Interface edits in a minibinder against a Gustavvirus minor tail protein

The binder covered a surface of the minor tail protein from an unclassified Gustavvirus where strands, a short helix and nearby loops brought hydrophobic side chains together with exposed backbone and acidic residues. All structures and outcomes described here were computed, and none was tested experimentally.

Target sequence: MTFILEFHGGIQDGLVLSAPEFVPQVPLPADVVISNLKDYAAWEPKDGDALAVYVFQGPPRPYRESGYFAHHLYLDRQVTLHEIGQNSE

Starting binder, a helical design of 69 residues: MSERERIVAELRRKARELEENASPEDREILELIEIAMRKFEALKTASPKRFPAAHLGVMIIIENIRQML

Each design was made from the best one so far, called the parent.

Engineered into the starting binder, E63Q was predicted to preserve binding. On binder helix 3, glutamine kept the glutamate's hydrogen bond to target T2 and its packing against S18, A19 and P20, suggesting that the charge was dispensable. The edit was not retained.

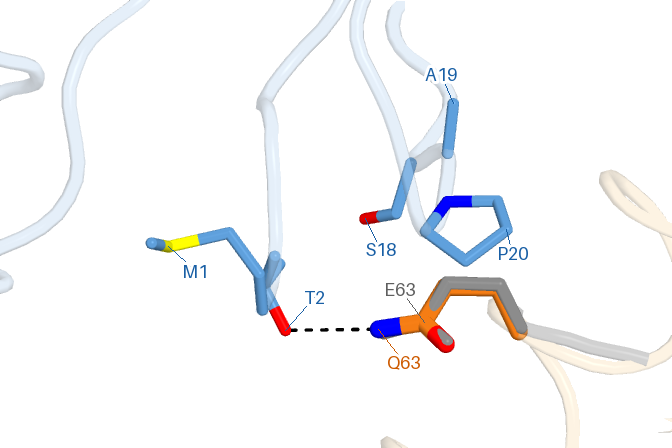
E63Q beside target T2, S18, A19 and P20, with the old side chain gray, the new one orange and target residues blue. Dashes in these pictures mark polar contacts in a single prediction; the text follows the consensus of the predictions, so the two can differ.

With K39I/R50K/I61M, predicted affinity fell sharply. In the parent, binder K39 on helix 2 had bonded to the backbone of target A41 and W43 and paired with E44. Binder R50 had paired with target D47, and binder I61 had rested on target Y40 and A41. The variant could not be placed reliably, and no single edit could be blamed.

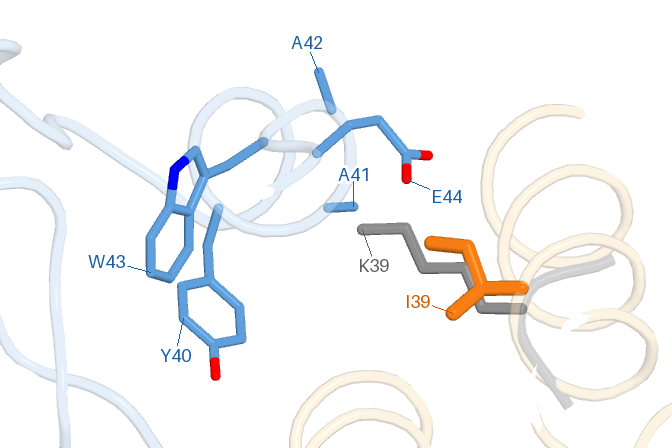
K39I near target A41, W43 and E44, with the variant laid onto the parent's pose.

When the binder acquired K39E alone, the modelled complex became far less stable. Glutamate made no lasting target contact. It cannot donate hydrogen bonds to backbone carbonyls as lysine does, and its charge was probably repelled by target E44.

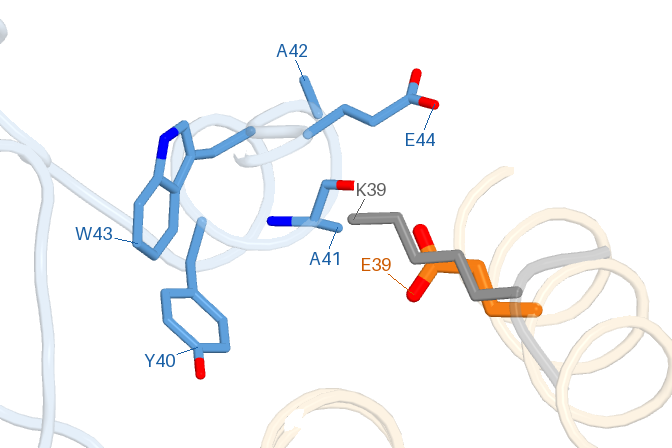
K39E with target A41, W43 and E44.

G57H/I60V/L69Q strengthened predicted binding and became the parent. On helix 3, G57 had only grazed target Y40, whereas histidine hydrogen-bonded to that residue's backbone and lay against Y40, W43 and P45. Binder V60 kept the isoleucine's contacts with target L17 and Y40 and added A19. The binder's terminal residue 69 made no steady contact in either form, and its R50 lost the salt bridge to target D47. Filling the space beside the aromatic residues plausibly helped, although this design did not separate the edits.

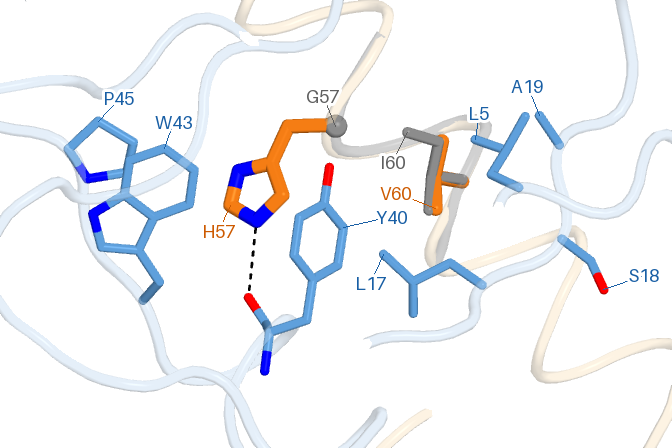
I60V and G57H among target L17, A19, Y40, W43 and P45.

Carrying L32F/F51M/L56I, the binder was predicted to bind worse than its new parent. On helix 2, F32 reached beyond target L37 to K38 and A41. On helix 3, M51 lost a marginal contact with target I84, and I56 kept target V23 but lost V26. The salt bridge from binder R50 to target D47 returned. Branching nearer the backbone may have suited position 56 poorly, but the other edits could also have caused the loss.

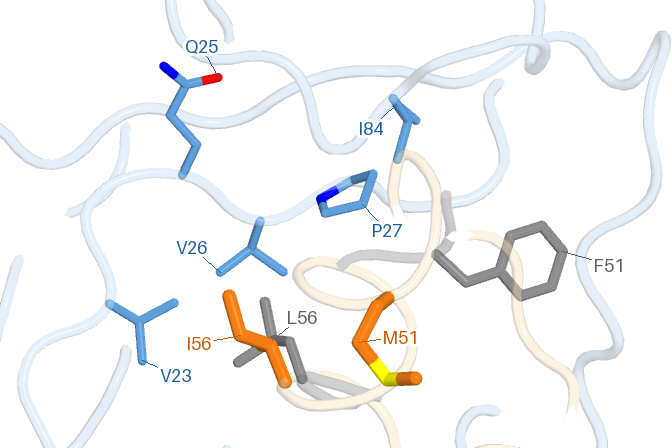
L56I and F51M near target V23, V26 and I84.

E63Q was then made in this parent, with no net effect on computed binding. The amide again held the hydrogen bond to target T2 and covered S18, A19 and P20. The parent kept its glutamate.

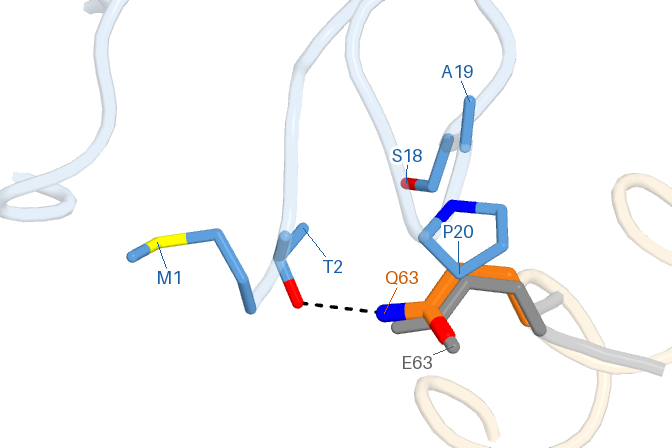
E63Q with target T2, S18, A19 and P20.

Introduced near the binder's C terminus, M68Q loosened predicted binding. Methionine and glutamine both merely brushed target L37, so the contacts did not explain the loss.

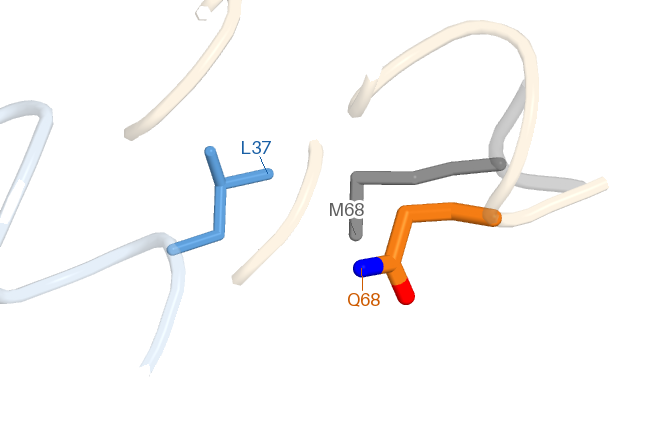
M68Q beside target L37.

With R50H, expected affinity stayed about level. In this parent, R50 at the start of helix 3 had made a backbone-to-backbone hydrogen bond with target G85. Histidine had only glancing contacts with target D47 and L81, which suggested that the bond contributed little. The edit was set aside.

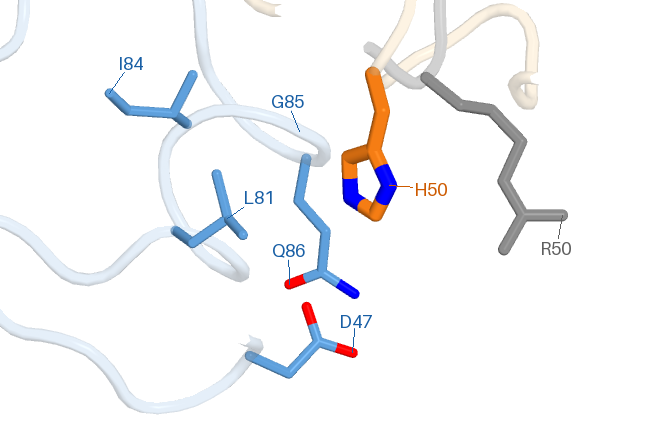
R50H near target D47, L81 and G85.

Once the binder acquired R50T/P52D/H57A, the predicted complex was much less stable. T50 exchanged the bond to target G85 for packing on L81, and D52 lost the proline's contact with G85. A57 still met target Y40, but without the hydrogen bond or the reach to W43 and P45. Elsewhere, binder K39 gained packing on target A41 but lost its salt bridge to E44, and binder I61 left target Y40. Removing the histidine ring was a plausible cause, though not an isolated one.

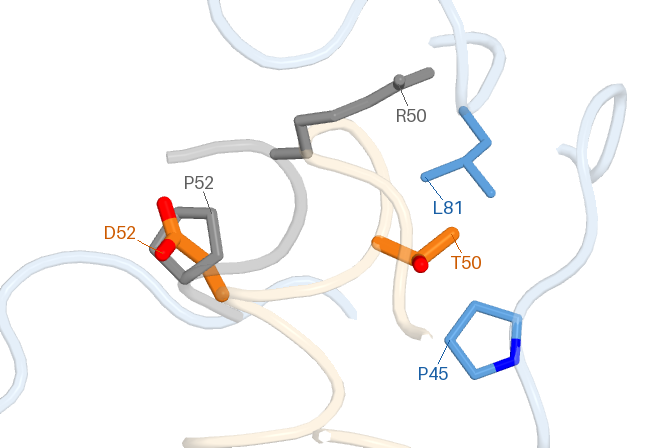
R50T and P52D near target P45 and L81, with the parent laid onto the new pose.

A53M strengthened modelled binding and was carried forward. Alanine on helix 3 had contacted only target P27, while methionine extended to W43, P45 and L51 as well. Its long, flexible side chain apparently filled a hydrophobic recess that a methyl group left open. Binder R50 also gained packing on target L81, and binder K39 gave up its hydrogen bond to the backbone of target A41.

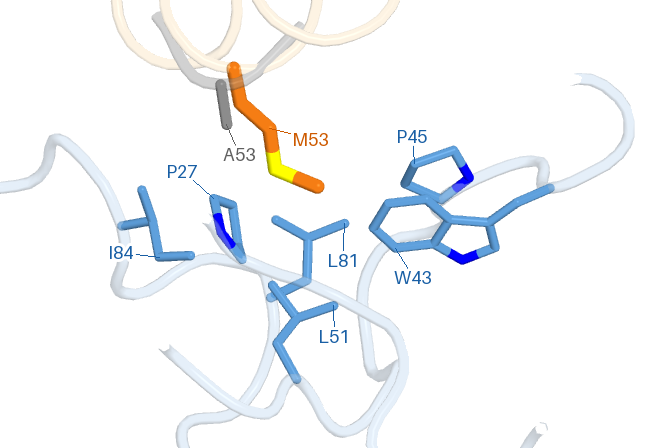
A53M among target P27, W43, P45 and L51.

Carrying E63Q, the binder was expected to bind like the M53 parent, which stayed in place. The hydrogen bond to target T2 and the packing on S18, A19 and P20 persisted, so acid and amide again appeared interchangeable.

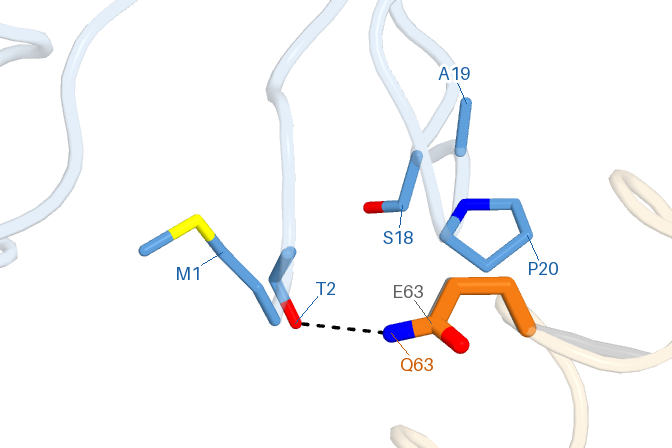
E63Q next to target T2, S18, A19 and P20.

The binder was changed by A42R, and no net effect on binding was predicted. Alanine on helix 2 had made no regular target contact, and arginine formed a salt bridge with target E44. That acid already had a partner in binder K39, and exposed ion pairs often gain little over solvation by water. The edit was not kept.

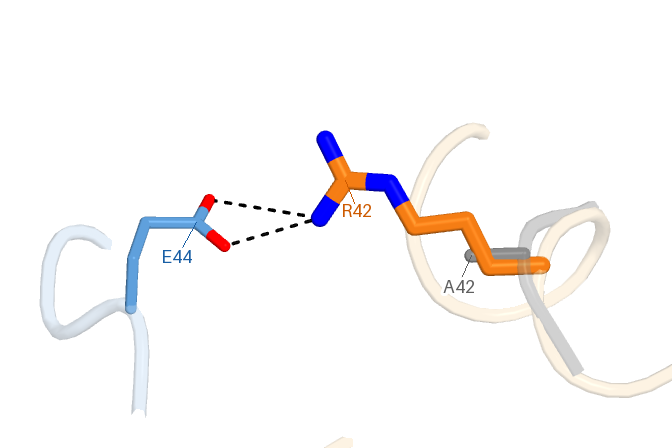
A42R and target E44.

Built into the parent, K49R preserved computed binding and was not adopted. Lysine in the loop before helix 3 had leaned on target G85 and Q86, whereas arginine only skimmed H82 and Q86. The charge was conserved, and close packing at this edge seemed to matter little.

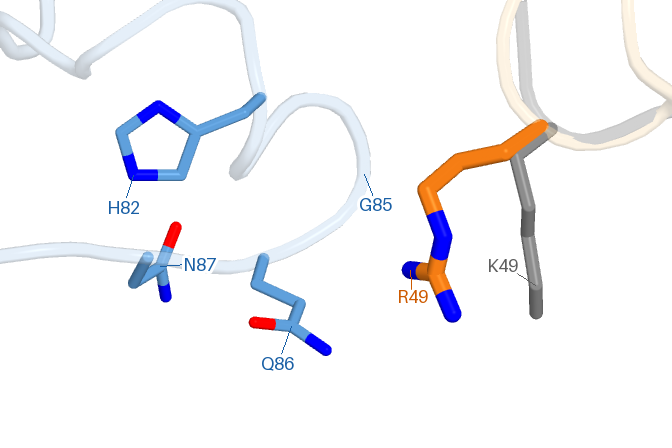
K49R near target H82, G85 and Q86.

With the reversion H57G, predicted affinity dropped steeply. Glycine lost the hydrogen bond to the backbone of target Y40 and the packing on W43 and P45, leaving a faint contact with Y40. Binder M53 also came away from target W43 and L51, and the restored bond from binder K39 to target A41 did not compensate. This single edit isolated the value of H57, which appeared both to grip the target and to support M53 one helical turn away.

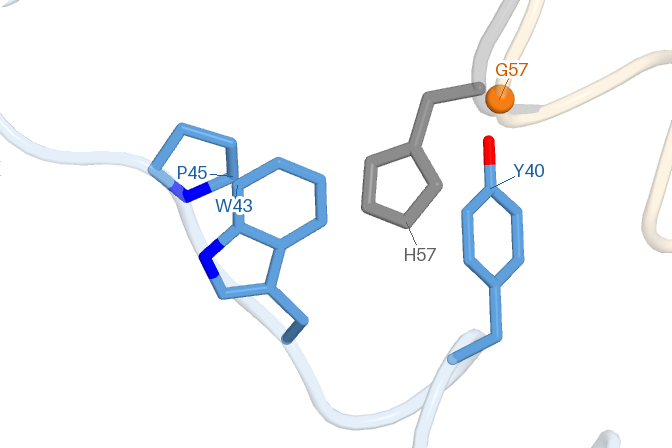
H57G with target Y40, W43 and P45.

When the binder took on E63P/N64D/M68I, the computed complex was far less stable and had no dependable pose. In the parent, E63 had bonded to target T2, N64 had bonded to the backbone of target S18 and packed on S18 and L37, and M68 had lightly touched L37. Proline can distort a helix, and aspartate lacks the hydrogen-bond donor of asparagine, but the share of each edit remained unknown.

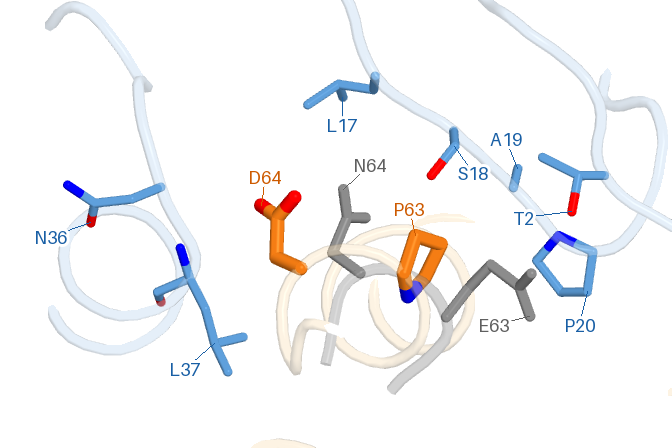
E63P and N64D near target T2, S18, P20 and L37.

Q67M left predicted binding essentially unchanged. At the end of helix 3, methionine traded a hydrogen bond to target T2 for packing on T2 and Y68. Binder E63 and N64 gained packing on target T2 and L17, respectively. These contacts may have offset the lost bond, and the parent was retained.

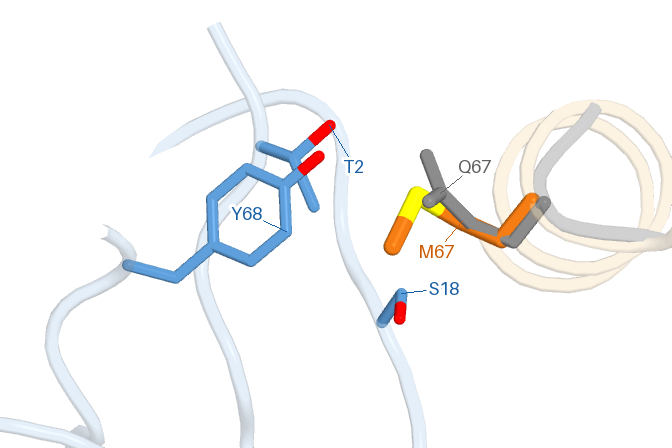
Q67M beside target T2, S18 and Y68.

Carrying V60Q/E63I/N64V, the binder was predicted to bind far worse than the parent, and its placement was uncertain. The edits put a polar amide where valine had met target L17, A19 and Y40, and removed the side chains that bonded to target T2 and S18. This reversal of polar and nonpolar positions probably mismatched the surface, although the edits were not tested separately.

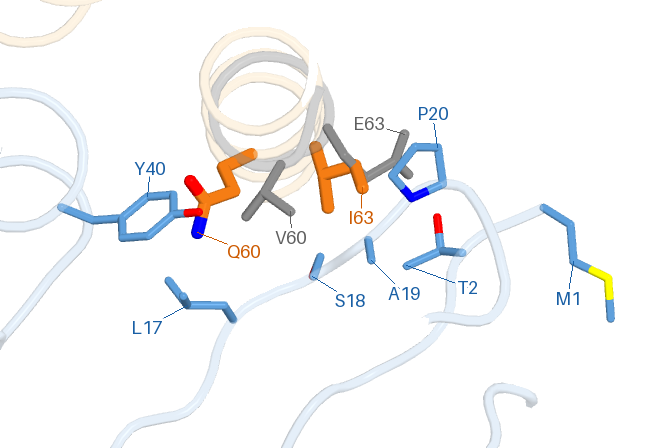
E63I and V60Q near target T2, L17, A19 and Y40, with the variant laid onto the parent's pose.

The binder was changed by E63A, and modelled binding was impaired. Alanine still lay against target S18, A19 and P20 but could not hydrogen-bond to T2. Since glutamine had been tolerated, the loss pointed to that bond rather than to the charge.

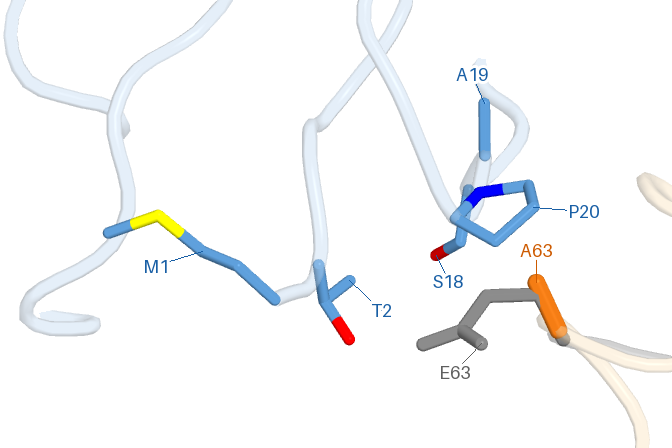
E63A with target T2, S18, A19 and P20.

The best design carried A53M/G57H/I60V/L69Q. It was predicted to bind far better than the starting binder, with a confidently modelled interface.

Final sequence: MSERERIVAELRRKARELEENASPEDREILELIEIAMRKFEALKTASPKRFPMAHLHVMVIIENIRQMQ

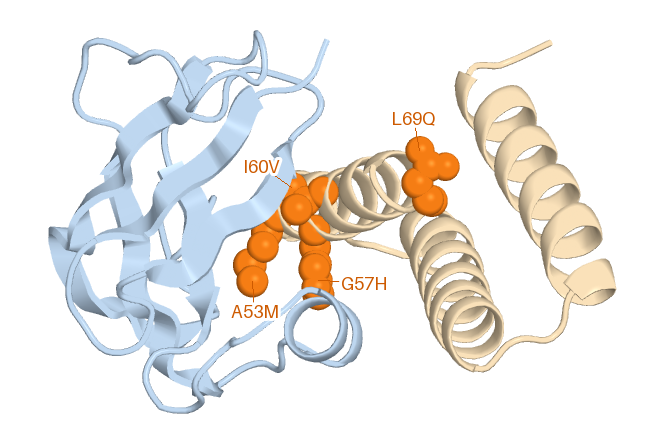
The final complex, with the target pale blue, the binder pale orange and side chains that differ from the start as orange spheres.

Overall, the predictions favored a binder whose helix 3 filled the surface around target Y40, W43 and P45. The clearest evidence supported a long hydrophobic side chain at binder position 53 and histidine at 57, which combined ring packing with a hydrogen bond to the target backbone. They also favored lysine at 39, facing target E44 and the W43 backbone, and glutamate or glutamine at 63 to reach target T2. Binder L32, I35, L56, M59, V60 and I61 supplied nonpolar packing and N64 bonded to the target S18 backbone, although none was tested alone. Methionine was preferred to glutamine at 68 for unclear reasons, while single edits at 42, 49, 50 and 67 made little difference. The predictions argued against an acid at 39, a very small residue at 57, loss of hydrogen bonding at 63, and combined edits that disturbed the polar pair at 63 and 64.